# Redesigning a minibinder for the tail terminator

The target is the tail terminator protein: MTVVLPDWYEEAFVNVENLFIDIFTDLLPDYESGCWAPDDWLADEIEVKPTIWFFRLPGGRVDWDGRKDECQLQVMVVTGSRDDSWRLMDFVRAMLLPMQGDKYKMADGYTAQIRCAGEVAGPQLLTPGQRIDTRVVTATFKVSVSMKSAKNYKQKLYELWQALRGS

The starting minibinder is: SPRRYSERGVRNFMSMLYRTFHQAHPGDAAGKARIRAIRDEVDADDDDAVEAALDELEEIMRAAGLLEEYEYLRRIFLN

Here is the predicted structure of the unmutated complex.
Amino acid sequence: MTVVLPDWYEEAFVNVENLFIDIFTDLLPDYESGCWAPDDWLADEIEVKPTIWFFRLPGGRVDWDGRKDECQLQVMVVTGSRDDSWRLMDFVRAMLLPMQGDKYKMADGYTAQIRCAGEVAGPQLLTPGQRIDTRVVTATFKVSVSMKSAKNYKQKLYELWQALRGS
Amino acid sequence: SPRRYSERGVRNFMSMLYRTFHQAHPGDAAGKARIRAIRDEVDADDDDAVEAALDELEEIMRAAGLLEEYEYLRRIFLN
């Protein structure tokens, strides 16, 4: 079932995970950017394609007056080697950390402005086991993304509730 | 109440377990087939089914000497 929202609703937020997936798909089109493990990972003959995952974490806030959606963004890099995972994470850090109002035009035509306020947690290797060579390096960034709208719906909701109760 | 597990978290975790197991034991076709079957068959909307699948996967990884990897990956993807 497809989600359908009221006609009076204006879309307020950027999907932050999709924003960064799209940015890194543009920057590194030969690699996998996403938030799902590709199905071909279950095929034995396939080399692990370098992969970057983006997860929005709790602990953010919305600045309605500034039209900013602030959140923590966890980035996980997965490759077939320790060195490649650190190199790819260094690239992610080099792209994100300098952002101070950088603009990205999304597929829907909205130009998002992005700010990175720093690292909440710096890069760390997650799988220290000696038997495997797949390496996960993760870091968490504090990011701010411009909102599409900050419309206030207080009056609309009051009117709707009055109509529903037969005011 | 809210679900304890997300479909995304469950599928990503189980896919990582498959790759980890394959890299450590590339010749263990039965183990890989079982991990794949669990990932493909689990109903991620049923918390009890997920927990049973996680218990079986834990035993598979433990028997393979990969319990530490299981615990680290679980913490990351299913927290």
């Amino acid at each position: 079932m497809t989600v359908v929202l009221p006609d009076w609703y204006e879309e307020a937020f950027v999907n932050v995970e999709n924003l960064f997936i799209d940015i890194f798909t543009d920057l590194l089109p030969d690699y996998e950017s996403g938030c799902w493990a590709p199905d071909d990972w279950l095929a034995d003959e396939i080399e692990v394609k370098p992969t970057i995952w983006f997860f929005r974490l709790p602990g953010g806030r919305v600045d309605w007056d500034g039209r900013k959606d602030e959140c923590q963004l966890q980035v996980m890099v997965v490759t077939g080697s320790r060195d490649d995972s650190w190199r790819l994470m260094d690239f992610v850090r080099a792209m994100l950390l300098p952002m101070q109002g950088d603009k990205y035009k999304m597929a829907d035509g909205y130009t998002a402005q992005i700010r990175c306020a720093g690292e909440v947690a710096g890069p760390q290797l997650l799988t220290p086991g000696q038997r495997i060579d797949t390496r996960v390096v993760t870091a968490t960034f504090k990011v701010s993304v411009s909102m599409k709208s900050a419309k206030n719906y207080k009056q609309k909701l009051y009117e709707l509730w009055q109509a529903l109760r037969g005011s | 109440s809210p679900r304890r597990y997300s479909e995304r978290g469950v599928r990503n975790f189980m896919s990582m377990l498959y790759r980890t197991f394959h890299q450590a034991h590339p010749g263990d076709a039965a183990g890989k087939a079982r991990i794949r079957a669990i990932r493909d068959e689990v109903d991620a909307d049923d918390d009890d089914a997920v927990e049973a699948a996680l218990d079986e996967l834990e035993e598979i990884m433990r028997a393979a000497g990969l319990l530490e990897e299981y615990e680290y990956l679980r913490r990351i993807f299913l927290n």

All structures and effects described here come from a computational model and have not been verified by experiment.

## 1. S15G and E69L

The starting design is our template, the sequence each variant is built on and compared with. It has no reliable placement on the target, so its contacts are unknown. What do S15G in its first helix and E69L in its fourth do to binding?

Predicted binding barely changes. Removing a hydroxyl and a negative charge leaves the placement unresolved, and the template stays.

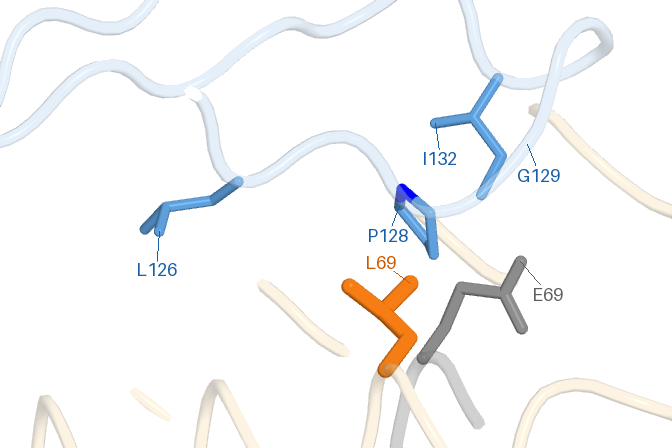
E69L near target Leu126, Pro128 and Ile132, with the old side chain gray, the new one orange and target residues blue. In every panel, a dashed line is a polar contact in that particular model; a bond that most other predictions lack is treated as absent in the text.

## 2. N12R and Y72F

Weaker or stronger: the binder with N12R, adding a positive charge to helix 1, and Y72F, removing a hydroxyl from helix 4?

Weaker, the model predicts. There are no dependable contacts to explain why, and both replacements are dropped.

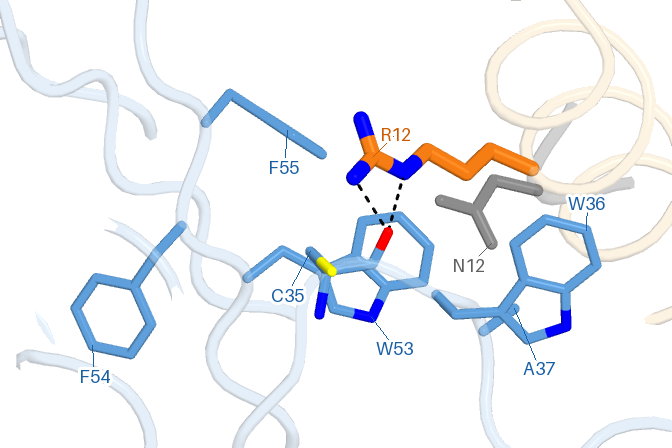
N12R beside target Cys35, Trp36 and Ala37.

## 3. A24Q

Does A24Q, which puts a longer, polar side chain in helix 1, improve the fit to the target?

No, computed binding is about the same. The binder's Gln24 does rest against target Arg131, but the contact apparently adds little, and the template keeps alanine.

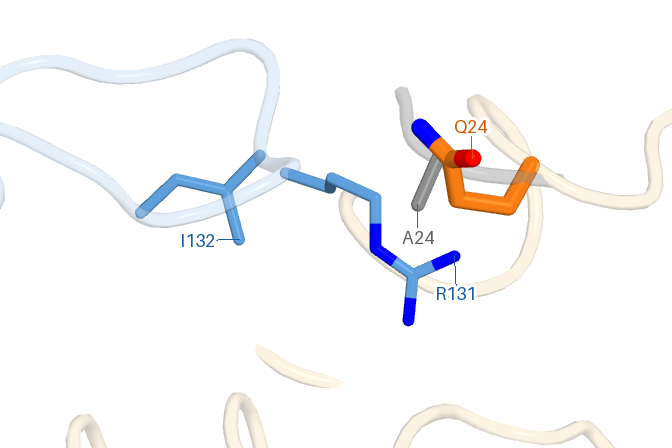
A24Q with target Arg131 and Ile132.

## 4. Q23R and K32Q

Q23R adds a positive charge to helix 1, while K32Q takes one from helix 2. Does the pair sacrifice binding strength?

Yes, predicted strength falls. The binder's position remains uncertain, as does the cause, and neither replacement is kept.

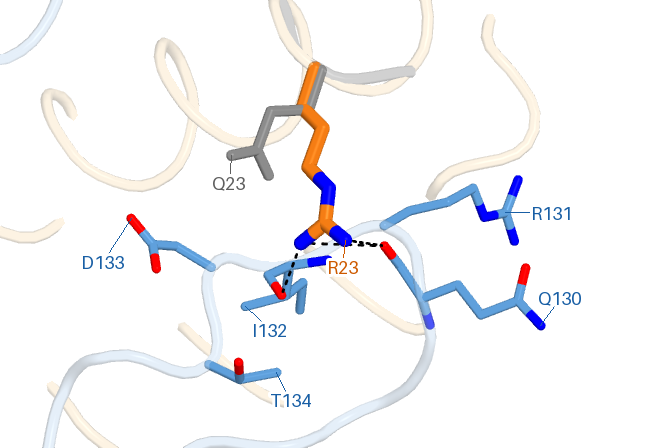
Q23R near target Arg131, Ile132 and Asp133, with the old binder overlaid on the new pose.

## 5. E7Q and A49S

Are E7Q, neutralizing an acid in helix 1, and A49S, adding a hydroxyl in helix 3, likely to harm binding?

No, they are predicted to be neutral. Binder Gln7 touches target Trp36, while binder Ser49 finds no consistent partner. With no clear gain, the template stands.

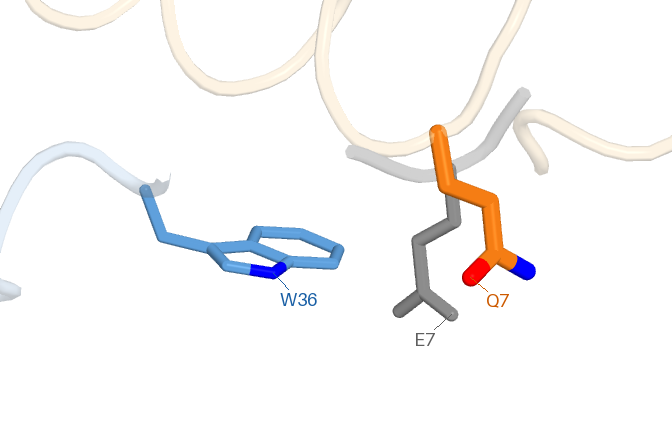
E7Q next to target Trp36.

## 6. R39Q

Is binding better after R39Q removes a positive charge from helix 2, or not?

It is predicted to be worse, so the binder keeps Arg39. This lone replacement suggests that arginine's charge or reach matters, though the variant offers no trustworthy contacts to confirm it.

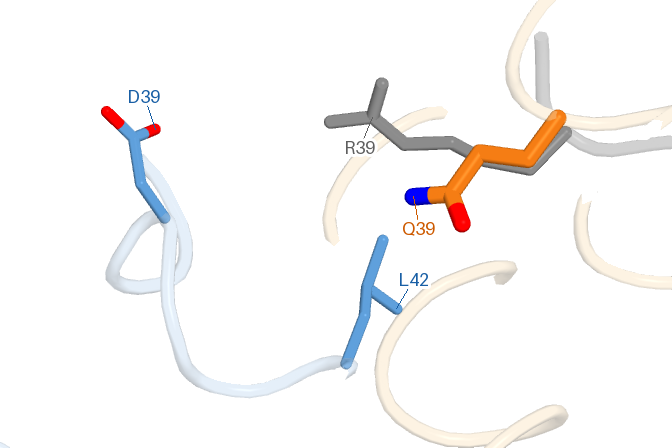
R39Q with target Asp39 and Leu42.

## 7. N12D and E69Q

N12D turns an amide into an acid in helix 1, and E69Q does the reverse in helix 4. What is the consequence for binding?

Modelled binding weakens, and the pair is discarded. The binder has no settled position, and either replacement could be responsible.

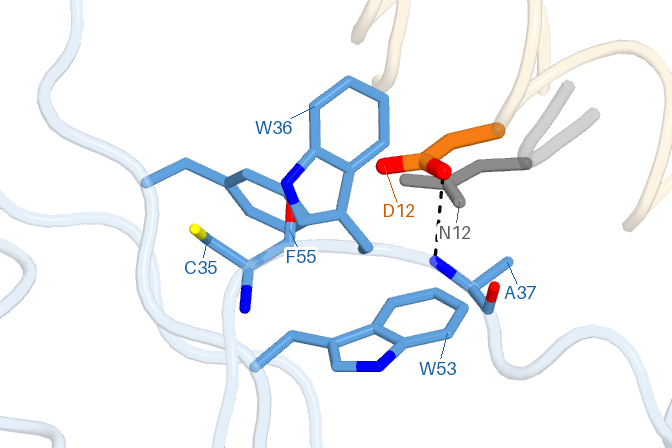
N12D near target Cys35, Trp36 and Ala37.

## 8. N12Q and L73D

N12Q lengthens an amide side chain in helix 1, and L73D swaps a hydrophobic residue for an acid in helix 4. Is binding weaker or stronger?

Weaker, by prediction, with no reliable placement, so neither is kept. All three variants that replace binder Asn12 fare worse, hinting that asparagine suits the site, although each carries a second change.

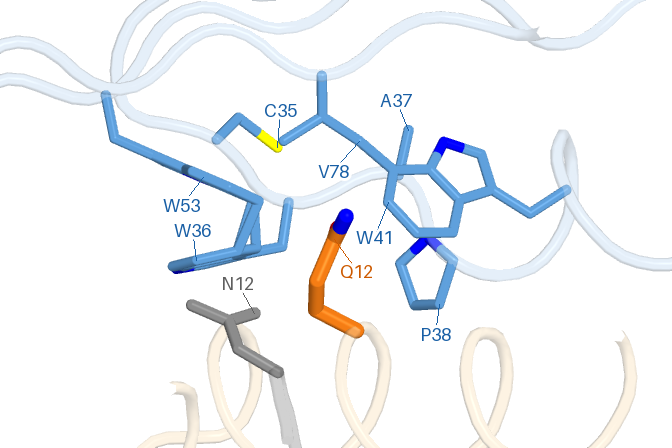
N12Q among target Cys35, Trp36, Ala37 and Trp41.

## 9. M16L and E69L

Do two leucines, M16L in helix 1 and E69L in helix 4, make the interface more complementary?

No, expected binding is essentially unchanged. Binder Leu16 meets target Trp41, and binder Leu69 meets target Ile132. These hydrophobic pairings seem reasonable but insufficient, and the template stays.

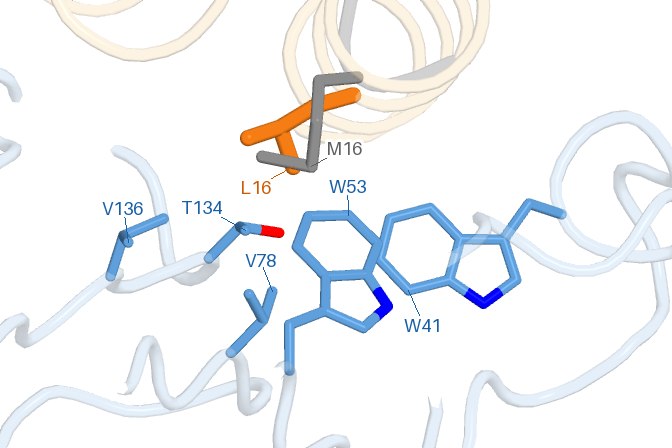
M16L with target Trp41, Trp53 and Val78.

## 10. Y18R

Does Y18R, trading an aromatic ring in helix 1 for a flexible, charged side chain, cost binding strength?

Yes, the model predicts a loss, and the binder retains Tyr18. Its ring or hydroxyl may be useful, but neither design is placed firmly enough to tell.

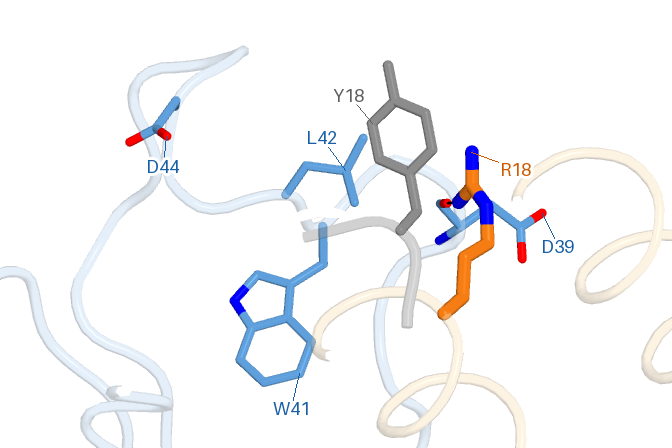
Y18R near target Trp41, Leu42 and Asp44.

## 11. Q23D and I76Y

Q23D puts a short acid in helix 1, and I76Y a large aromatic residue in helix 4. Are they likely to be harmful?

No, predicted binding is far better, and this variant becomes the template. The binder now has a defined position. Its Asp23 sits against target Ile132 and Asp133, hydrogen bonding to the backbones of target Asp133 and Thr134 and to the Thr134 side chain. Those bonds may offset the repulsion between the two nearby aspartates.

Binder Tyr76 lies against target Gln124, Leu126 and Thr138, while its backbone hydrogen bonds to target Gln74. Each replacement plausibly anchors one helix, but their contributions cannot be separated.

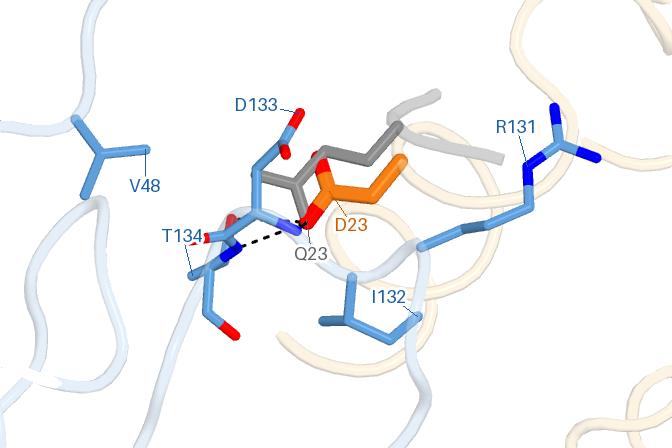
Q23D beside target Ile132, Asp133 and Thr134.

## 12. E69R and F77Y

In the template's fourth helix, Glu69 touches target Thr127 and Pro128 and hydrogen bonds to the backbone of target Gly129. Binder Phe77 nestles against target Trp53, Met76 and Val136. Is binding better after E69R and F77Y, or not?

It is predicted to be far worse, and both are rejected. The defined placement disappears. Arginine may be unable to reproduce glutamate's hydrogen bond, or tyrosine's hydroxyl may sit poorly in a hydrophobic patch.

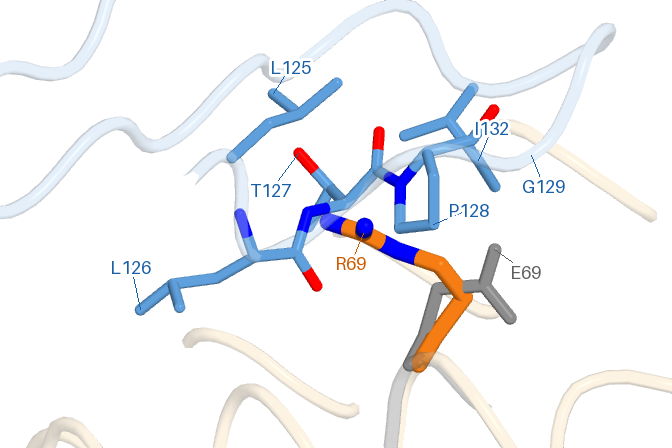
E69R near target Thr127, Pro128 and Gly129, with the variant overlaid on the earlier design's pose.

## 13. Y18D and E69Q

Binder Tyr18 leans on target Leu42, hydrogen bonding to its backbone and to target Asp44. Binder Glu69 holds the target loop around Gly129. How do Y18D and E69Q affect binding?

Computed binding becomes much weaker, so the template stands. No new contacts can be trusted. A short acid at position 18 probably loses the ring's packing and repels target Asp44, though neutralizing binder Glu69 may also contribute.

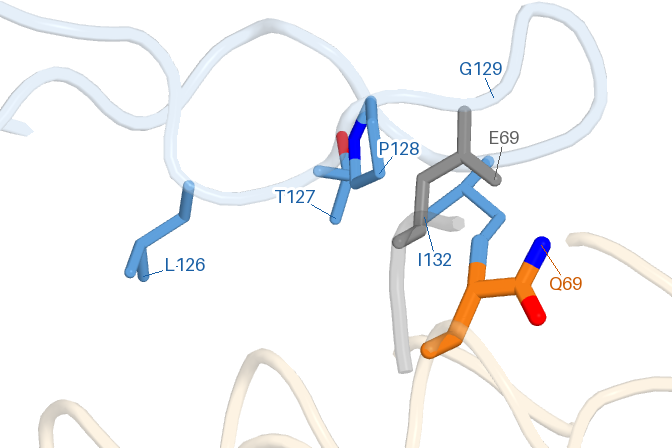
E69Q with target Thr127, Pro128 and Gly129.

## 14. R8S and Y76M

Binder Arg8, in helix 1, forms a salt bridge with target Glu17 and touches target Cys35, Trp36 and Phe55. Binder Tyr76 covers target Gln124, Leu126 and Thr138. Weaker or stronger with R8S and Y76M?

Far weaker in the model, which no longer places the binder reliably. Serine is presumably too short for arginine's packing and lacks its charge, while methionine lacks tyrosine's flat face. Either loss could dominate, and neither replacement is kept.

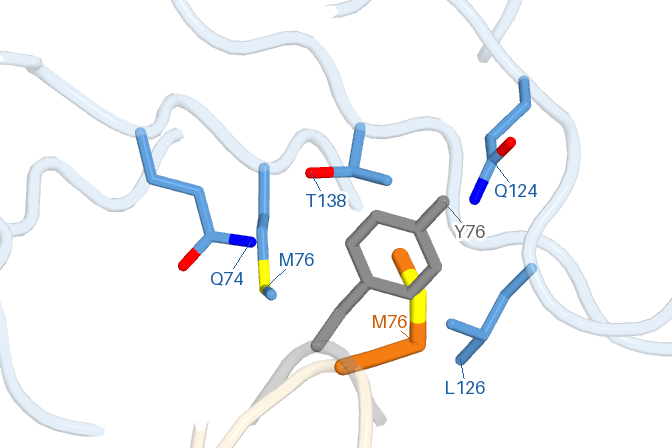
Y76M near target Gln74, Gln124, Leu126 and Thr138.

## 15. R36I and Y72R

Binder Arg36, in helix 2, touches target Leu42 and hydrogen bonds to its backbone. Binder Tyr72, in helix 4, rests on target Gln124, Leu126 and Pro128. Do R36I and Y72R improve complementarity?

Yes, predicted binding improves, and both enter the template. Binder Ile36 gives up the hydrogen bond but keeps target Leu42 as a hydrophobic neighbor. Binder Arg72 lies along target Leu126 and Pro128 and hydrogen bonds to the backbone of target Leu125. Binder Tyr76 also gains a hydrogen bond to target Gln124. The new bonds may outweigh the lost one, but the credit belongs to the pair.

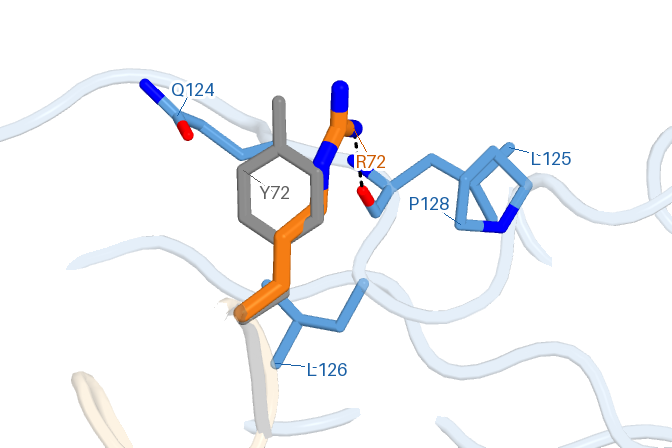
Y72R beside target Leu125, Leu126 and Pro128.

## 16. S15I

Binder Ser15, in helix 1, only grazes target Ala37 and Leu42. Does S15I sacrifice binding strength?

No, predicted strength improves, and the replacement is kept. Ile15 fits against target Ala37, Trp41 and Leu42, probably filling hydrophobic space that serine leaves open. The earlier glycine, which brought no gain alongside E69L, could not fill it either.

Neighbors adjust too. Binder Arg11 gains a hydrogen bond to the backbone of target Ala37, binder Asn12 settles against that alanine, and binder Arg19 reaches target Ile46. Binder Met16 loses touch with target Val78 and Val136.

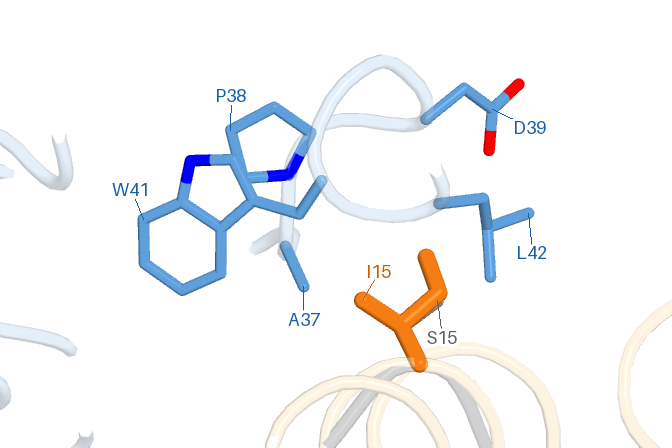
S15I with target Ala37, Trp41 and Leu42.

## What this target wants from a binder

The best design carries S15I, Q23D, R36I, Y72R and I76Y. It has a confidently modelled interface and is predicted to bind far better than the start.

Its sequence is: SPRRYSERGVRNFMIMLYRTFHDAHPGDAAGKARIIAIRDEVDADDDDAVEAALDELEEIMRAAGLLEEYERLRRYFLN

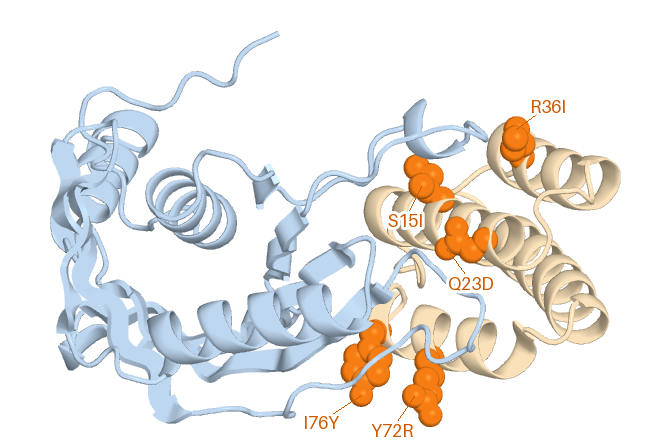
The final complex, with the target pale blue, the binder pale orange and side chains that differ from the start as orange spheres.

The predictions favor an interface carried by binder helices 1 and 4. In helix 1, the clearest lesson is a branched hydrophobic residue at position 15, facing target Trp41 and Leu42. Around it, the favored binder has Arg8 for a salt bridge, Tyr18 for packing and hydrogen bonds, and short polar side chains, Asn12 and Asp23, that bond to the target's backbone. From helix 2, binder Lys32 and Arg39 pair with target Asp44 and Asp39, respectively.

In helix 4, the model favors Glu69 and Arg72 for bonding to the backbone of the target loop around Pro128. Aromatic rings complete the fit, with binder Tyr76 against target Leu126 and binder Phe77 against target Trp53.

The predictions argue most directly against Y18R and R39Q, each unfavorable alone. Paired replacements also suggest caution about shortening binder Arg8, replacing Asn12, putting acids at positions 18 or 73, reversing the charge at 69, removing the ring at 76 or adding a hydroxyl at 77.